The target, a SpoIIAA-like protein from Flavobacteriaceae, has the sequence: MSKRYDLGFAVVEIREDYLKNTISEGFLVMPKHNKLLLEFVTKYFKDTPFVYISNRINTYSVDPTVYHRTTKIDTLAGIAVVSKNHRQKKLTELESKFFEKELEYFSKIDEALEWKNKILKKE

The starting design, a 91-residue helical minibinder, has the sequence: GQKKIIKLFEKIFPEAVELGKILFGPDNDFVKFIVREFPKSNSDEAKVIMVDWFLGVLIHGAKQLKVPVPPKFLKDMKETNKMAKEWLENN

Predicted starting complex, target first:
């Protein structure tokens, strides 16, 4: 069963082994906003390996220094960026310089979910 | 193309860096990354990606944090960012 939270600047969906985040149009995600998103990690994934899915259906910006704290989360196996926009593939490549774990681009959510199962070693 | 986008950004580069420091502090690692890597890069595509990302952050950040920006500088950032975004979407 999924749980869904509307934070105003983001919608967060929680599943058994992933968190899916959708940021609002025109928003800049800063460390203080990332801190709120990471509270769900503490609540739902403290001891459970998971994947973070960045569902980029809107145009927004991220201060990549948020990744300094995110990369230190032991249960986080990786981040999937999901977007139909080719620009986001290129941005993801640059973002990966700020994140020390797996950061991968996918054009479809189903591809990201297959990747999630692979890196969490599920069948 | 790419070279026009790069030249436009170079004209506003000092002002853009200063805005980044105002928004995020003088020691912000993204601002430092742009200051270090943009001039050093030998790839026009890598430069356009940095332009798109940095200007997007500055434009959204200035609005969200309500930091006043001179109208001409804001216009130049938005025009340059639009060109970079469109190039990356189409290439």
């Amino acid at each position: 069963m999924s749980k869904r939270y509307d934070l105003g600047f983001a919608v967060v969906e929680i599943r058994e082994d992933y968190l899916k985040n959708t940021i609002s149009e025109g928003f800049l995600v800063m460390p203080k906003h990332n801190k709120l998103l990471l509270e769900f990690v503490t609540k739902y994934f403290k001891d459970t390996p998971f994947v973070y899915i960045s569902n980029r259906i809107n145009t927004y910006s991220v201060d990549p220094t948020v990744y300094h704290r995110t990369t230190k989360i032991d249960t986080l196996a990786g981040i999937a960026v999901v977007s139909k926009n080719h620009r986001q593939k290129k941005l993801t490549e640059l973002e990966s310089k700020f994140f020390e774990k797996e950061l991968e681009y996918f054009s479809k959510i189903d591809e990201a979910l297959e990747w999630k199962n692979k890196i969490l070693k599920k069948e | 193309g790419q070279k026009k986008i790069i030249k436009l950004f170079e004209k506003i580069f000092p002002e853009a860096v200063e805005l980044g420091k105002i928004l995020f502090g003088p020691d912000n690692d993204f601002v430092k990354f742009i200051v270090r890597e943009f001039p050093k890069s030998n790839s026009d595509e890598a430069k356009v990606i940095m332009v798109d990302w940095f200007l997007g952050v500055l434009i959204h950040g200035a609005k969200q944090l309500k930091v006043p920006v001179p109208p001409k500088f804001l216009k130049d950032m938005k025009e340059t960012n639009k060109m970079a975004k469109e190039w990356l979407e189409n290439n």

The site combines two target loop segments, Gly26 to Met30 and Thr59 to Asp63, with a helical surface where target Pro64, Leu91, Leu94 and Phe98 offer nonpolar packing and target Arg87 and Lys90 supply positive charge. The binder meets it mainly through its third helix. All binding effects described here are estimated from computed structures, and none has been tested by experiment. Each design is compared with the baseline, the best design up to that point, and residues belong to the binder unless assigned to the target.

Glutamate in place of Asn28 with methionine in place of Gln64 comes out far behind the start in the prediction. In the baseline, loop residue Asn28 hydrogen-bonds to target Asp63, while Gln64 in the third helix rests against target Phe27 and Leu28 and bonds to the latter's backbone. No reliable complex is modeled, but methionine cannot make that bond, and glutamate may repel the aspartate.

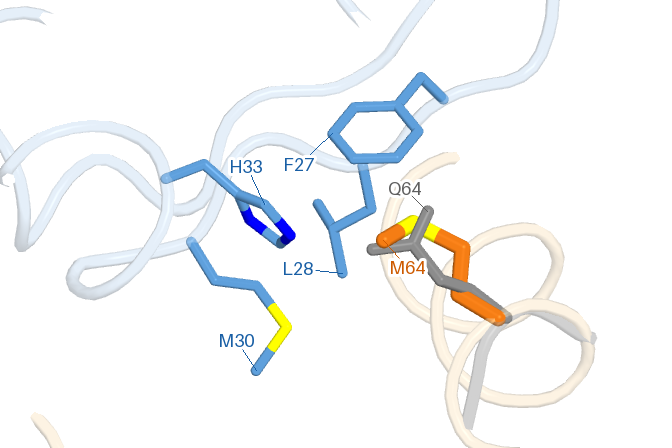
Methionine (orange) in place of Gln64 (gray), overlaid on the baseline pose, with target Phe27, Leu28 and Met30 (blue). Here and below, any dashes link polar atoms that lie close in one sampled model; the text goes by what most predictions agree on, which may be fewer bonds.

Leucine in place of both Phe30 and His60, with valine in place of Asp52, is predicted to diminish binding sharply. The leucines keep the original packing partners, but the His60 hydrogen bond to target Ser61 and the Asp52 salt bridge to target Arg87 disappear, with valine touching target Leu91 instead. Gly56 and Glu89 also lose hydrogen bonds, suggesting that packing alone cannot replace these polar contacts.

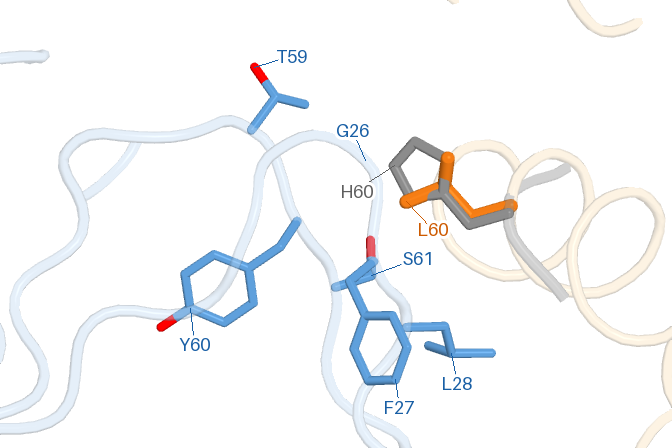
Leucine in place of His60, with target Gly26, Tyr60 and Ser61.

A design with asparagine in place of both Asp29 and Gln64 and alanine in place of Leu65 is far inferior by the score. Its placement on the target is uncertain. The shorter side chains at 64 and 65 may fail to reach target Leu28 and Met30, and the Asp29 hydrogen bond to target His68 may also suffer.

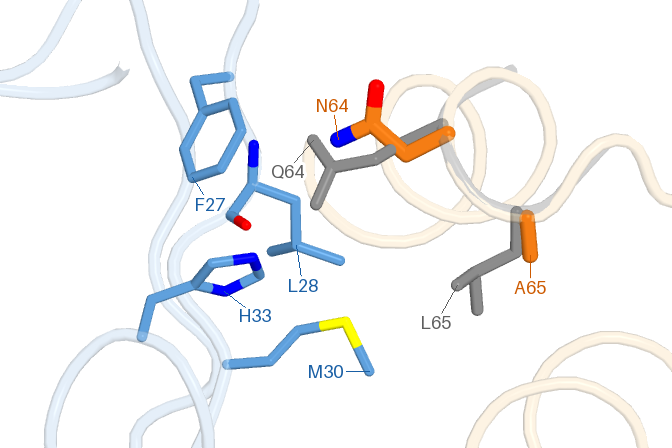
Asparagine and alanine in place of Gln64 and Leu65, overlaid on the baseline pose, with target Phe27, Leu28 and Met30.

Serine in place of Asp29, tyrosine in place of Gly56 and phenylalanine in place of His60 are together predicted to be severely damaging. Tyrosine lies along target Thr59 to Ser61 and bonds to the threonine backbone. However, positions 56 and 60 lose their hydrogen bonds to target Ser61, and position 29 its bond to target His68. The added bulk appears to fit this loop poorly.

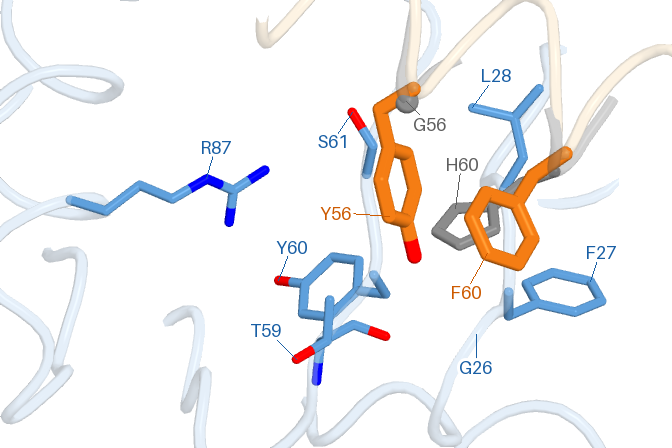
Tyrosine and phenylalanine in place of Gly56 and His60, with target Gly26, Thr59, Tyr60 and Ser61.

Asparagine in place of Asp52 with phenylalanine in place of Leu88 is predicted to be tolerated, without gain, and is not kept. The salt bridge to target Arg87 goes, while phenylalanine in the fourth helix extends its packing from that arginine to target Gln88 and Leu91. The two effects may offset each other.

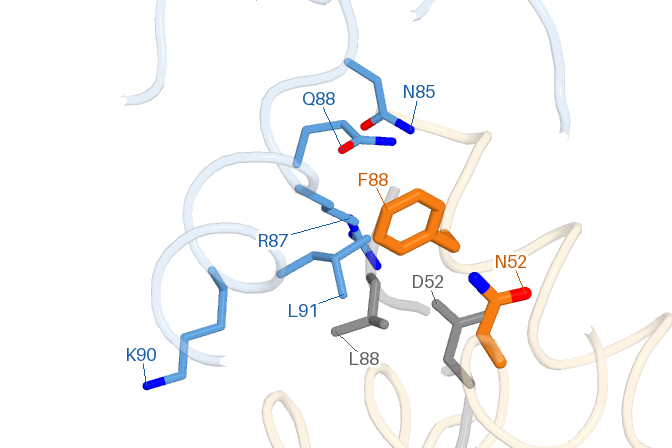
Asparagine and phenylalanine in place of Asp52 and Leu88, with target Arg87, Gln88 and Leu91.

With isoleucine in place of both Phe33 and Gln64 and glutamate in place of Asp52, the design falls far behind in the prediction. It yields no dependable bound structure. Isoleucine may not cover target Leu94, Lys97 and Phe98 as the Phe33 ring does from the second helix, and it cannot reproduce the Gln64 hydrogen bond.

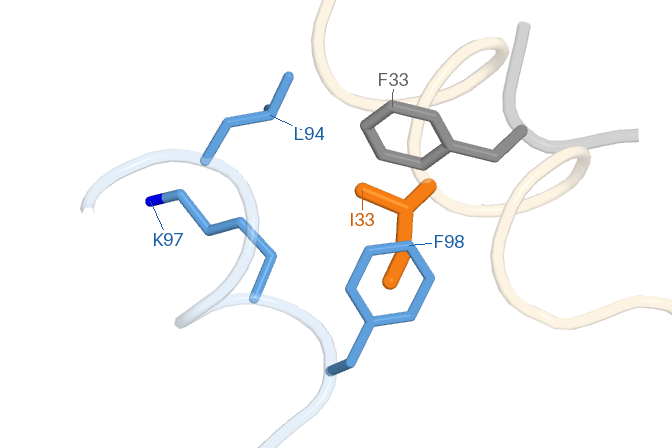
Isoleucine in place of Phe33, with target Leu94, Lys97 and Phe98.

Tyrosine in place of both Phe24 and Glu89, with methionine in place of Ile49, is predicted to diminish binding greatly. In the baseline, Phe24 in the first helix meets target Leu28 and Met30, Ile49 meets target Lys90, Leu91 and Leu94, and Glu89 hydrogen-bonds to target Asn85. Longer side chains could crowd these sites, but the model is too uncertain to show this.

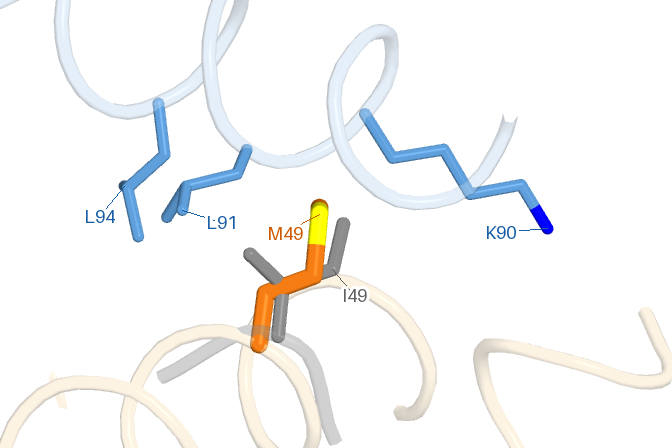
Methionine in place of Ile49, with target Lys90, Leu91 and Leu94.

Glutamine in place of Lys85 with lysine in place of Asn91 comes out about level in the prediction, leaving the baseline unchanged. Glutamine still leans on target Arg87, while the terminal residue loses its backbone hydrogen bond to target Lys90, which therefore seems to contribute little.

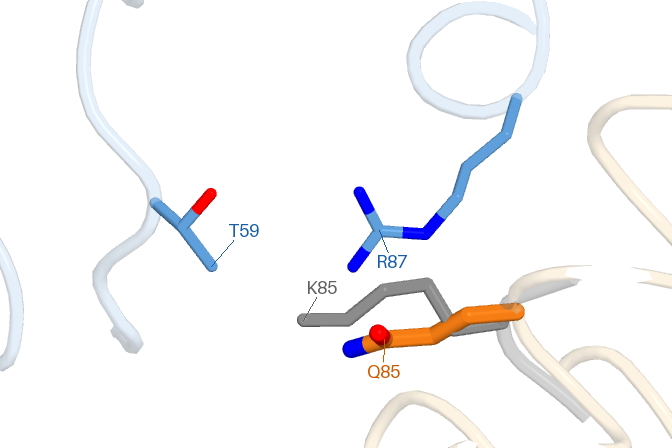
Glutamine in place of Lys85, with target Thr59 and Arg87.

Combining glutamate in place of Met50, arginine in place of Gln64 and glutamine in place of Lys85 is predicted to be damaging. Position 50 only grazes target Leu94 either way, and position 85 keeps its contact. Arginine retains target Phe27 but loses both packing and hydrogen bonding with target Leu28, the likeliest cause.

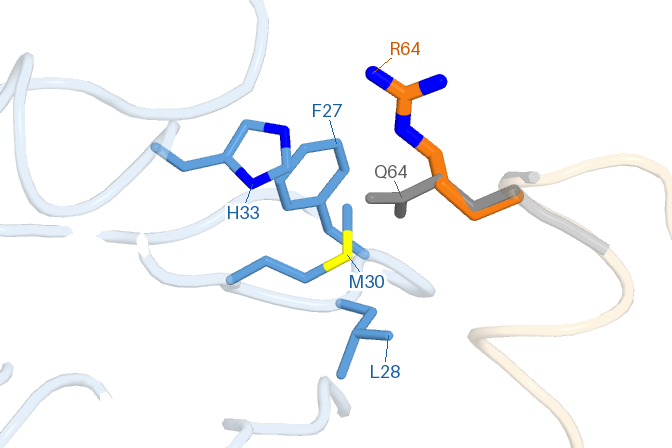
Arginine in place of Gln64, with target Phe27, Leu28 and Met30.

Valine in place of both Ile49 and Lys85 is predicted to boost binding, and this design becomes the baseline. Val49 keeps the contacts with target Lys90, Leu91 and Leu94, Val85 stays against target Arg87, and Glu45 gains packing with target Lys90. Removing a positive charge beside the arginine could help, although the designs with glutamine at 85 show no gain. The nearly unchanged contacts do not settle which mutation matters.

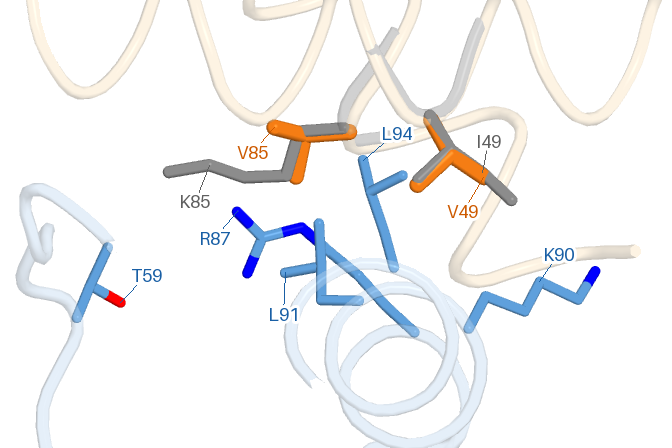
Valine in place of Ile49 and Lys85, with target Arg87, Lys90, Leu91 and Leu94.

Tyrosine in place of Glu45, alanine in place of Asp52 and leucine in place of Val57 give a markedly inferior design by the score. No trustworthy pose emerges. The mutations remove the acids that pair with target Lys90 and Arg87 and enlarge the side chain against target Leu28, any of which might contribute.

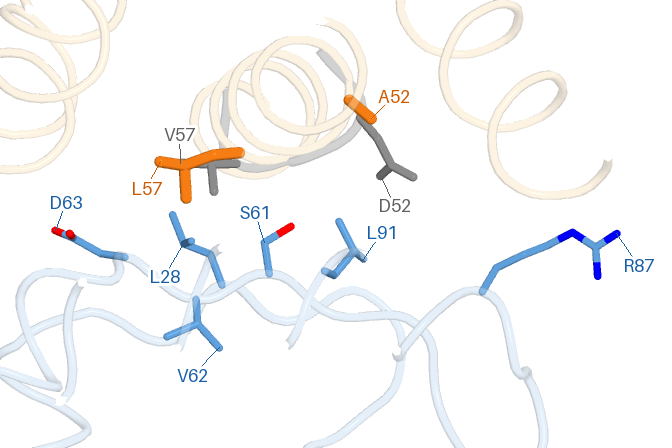
Alanine and leucine in place of Asp52 and Val57, with target Leu28, Ser61 and Arg87.

Tyrosine in place of Trp53, valine in place of Leu65 and arginine in place of Leu88 come out ahead in the prediction, and all three join the baseline. Like tryptophan, tyrosine bonds to the target Val62 backbone and sits among target Pro64, Leu91, Leu94 and Glu95. It gives up target Phe98 but adds a hydrogen bond to target Glu95. Arg88 gains a bond to the target Arg87 backbone and packing with target Lys90. These additions may outweigh the reduced contact of Val65 with target Met30 and the loss of the Glu45 salt bridge.

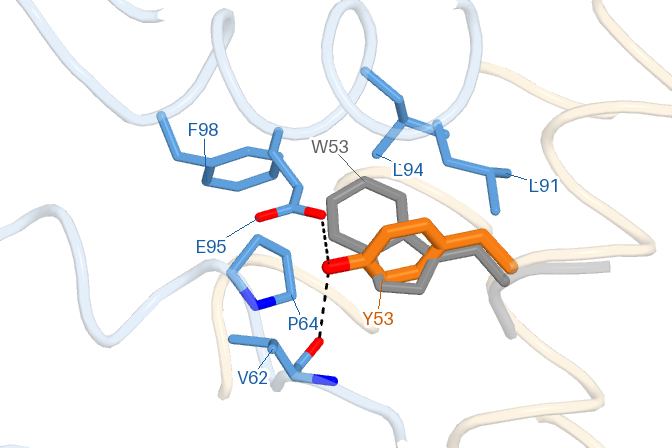
Tyrosine in place of Trp53, with target Val62, Pro64, Leu91, Leu94, Glu95 and Phe98.

Threonine in place of Tyr53 with arginine in place of Gln64 is predicted to be highly damaging. The binder can no longer be placed with confidence. Threonine is probably too short to fill the ring's space or reach target Val62 and Glu95, and arginine may again forfeit the bond to target Leu28.

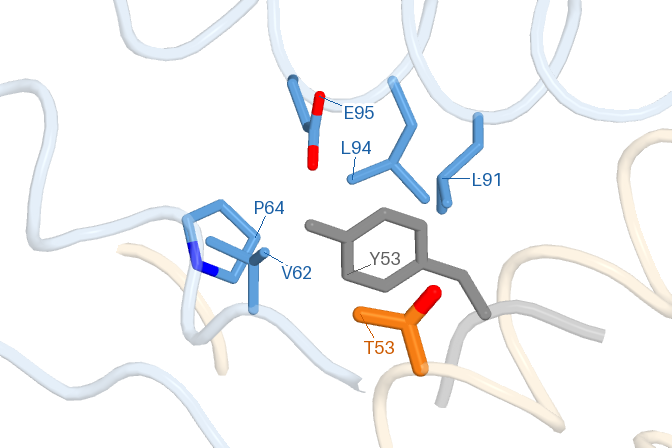
Threonine in place of Tyr53, with target Val62, Pro64 and Glu95.

Methionine in place of Asp29, serine in place of Gly61 and histidine in place of Gln64 put the design far behind in the prediction. Without a credible bound model, the cause is open. Serine adds bulk where glycine skims target Leu28, histidine may miss that residue's backbone, and methionine changes the partner of target His68.

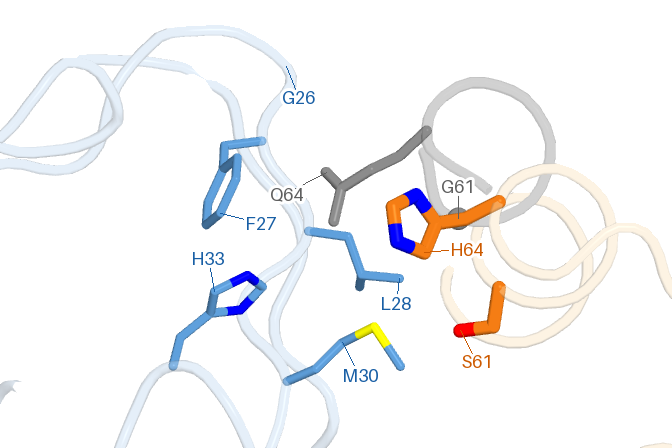
Serine and histidine in place of Gly61 and Gln64, with target Phe27, Leu28 and Met30.

A design with tryptophan in place of Tyr53, isoleucine in place of Val57 and aspartate in place of His60 is inferior by the score. Tryptophan regains target Phe98 but makes neither of the tyrosine's hydrogen bonds, and position 57 shifts from target Leu28 to target Ser61. Aspartate keeps the bond to that serine while covering less of the loop.

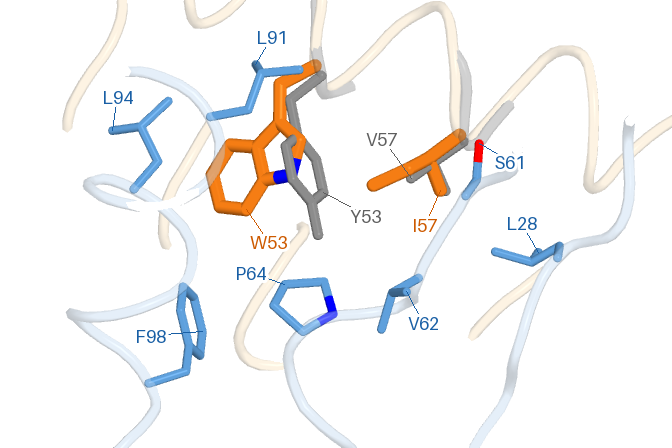
Tryptophan and isoleucine in place of Tyr53 and Val57, with target Leu28, Ser61, Val62 and Phe98.

Phenylalanine in place of Leu23 with glycine in place of Arg88 leaves predicted binding about the same, and neither is kept. Position 23 still only brushes target Met30. Glycine gives up nearly all of the arginine's contacts, perhaps offset by a restored salt bridge from Glu45 to target Lys90 and wider packing by Val49.

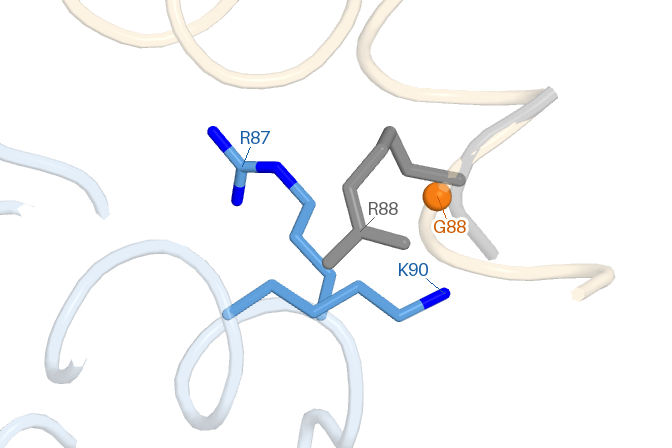
Glycine in place of Arg88, with target Arg87 and Lys90.

Glutamate in place of Asp52 with aspartate in place of His60 is predicted to be tolerated, and the baseline stands. Glutamate preserves the salt bridge to target Arg87. Aspartate loses contact with target Thr59 and Tyr60 but still bonds to target Ser61, suggesting that a ring is dispensable here. The earlier decline with Asp60 may thus owe more to positions 53 and 57.

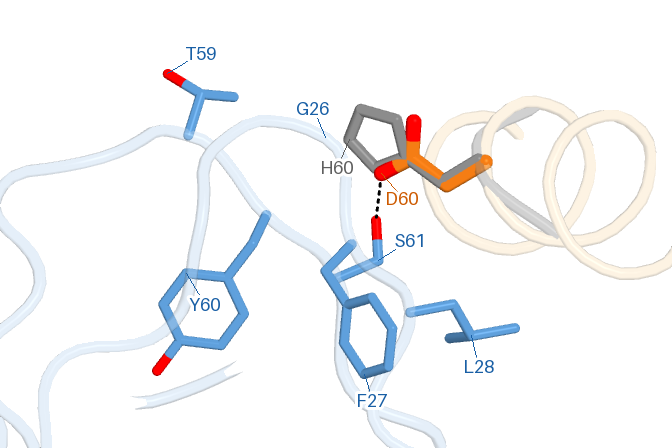
Aspartate in place of His60, with target Gly26, Thr59, Tyr60 and Ser61.

Glutamine in place of Val49, glutamate in place of Asp52 and asparagine in place of His60 are predicted to diminish binding. The links to target Arg87 and Ser61 survive, and glutamine bonds to the target Lys90 backbone. Yet asparagine packs less than histidine, and Glu89 leaves the interface. A polar group against target Leu94 may be a cost at position 49, but the contacts give no clear explanation.

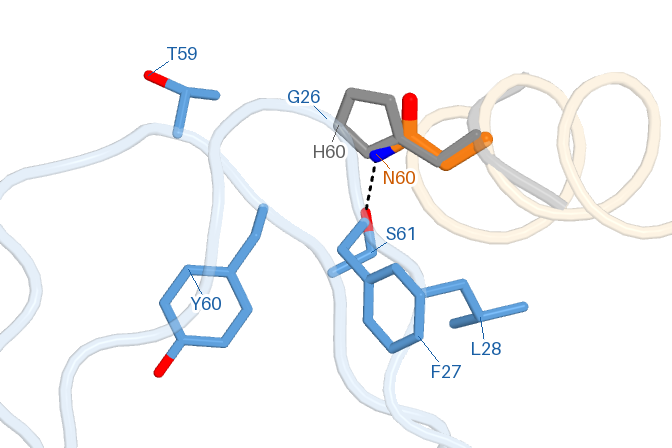
Asparagine in place of His60, with target Gly26, Tyr60 and Ser61.

Methionine in place of Arg88 with proline in place of Glu89 is roughly equivalent by the score and is not adopted. Methionine lies against target Arg87 and Lys90 without the arginine's hydrogen bond, proline drops the contacts with target Asn85 and Arg87, and the Glu45 salt bridge returns. This end of the fourth helix appears adaptable.

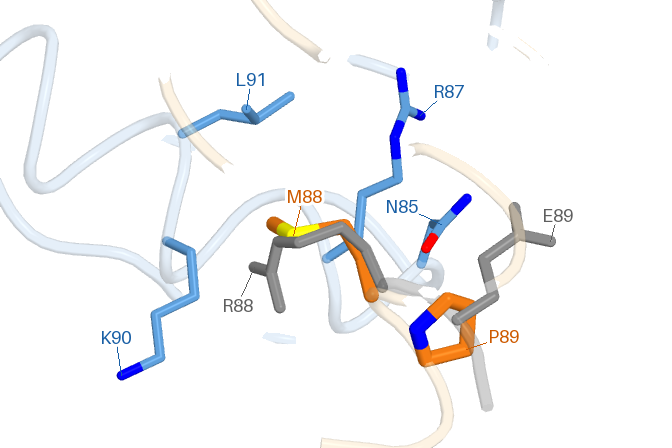
Methionine and proline in place of Arg88 and Glu89, with target Asn85, Arg87 and Lys90.

The best design overall carries Val49, Tyr53, Val65, Val85 and Arg88 and comes out far ahead of the start in the prediction. Its interface is modeled with confidence, and its sequence is: GQKKIIKLFEKIFPEAVELGKILFGPDNDFVKFIVREFPKSNSDEAKVVMVDYFLGVLIHGAKQVKVPVPPKFLKDMKETNKMAVEWRENN

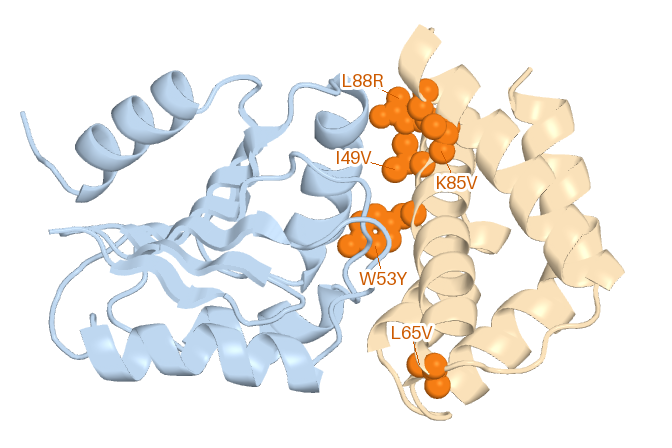
The final complex, with the target pale blue, the binder pale orange and side chains that differ from the start as orange spheres.

Against this target, the predictions favor an interface carried by the third helix, although every inference rests on combined mutations. They favor an aromatic ring at 53, preferably tyrosine reaching target Val62 and Glu95, and glutamine at 64 for the target Leu28 backbone. Histidine or aspartate at 60 supplies a hydrogen bond to target Ser61, with glycine at 56 leaving room beside it. Compact valines at 49, 57 and 85 and phenylalanines at 24, 30 and 33 provide the surrounding packing. An acid at 52 suits target Arg87 but is not indispensable, and positions 88, 89 and 91 allow more variety. The predictions disfavor designs that replace Gln64, lose the ring at 53, or put nonpolar side chains at 60 or bulk at 56.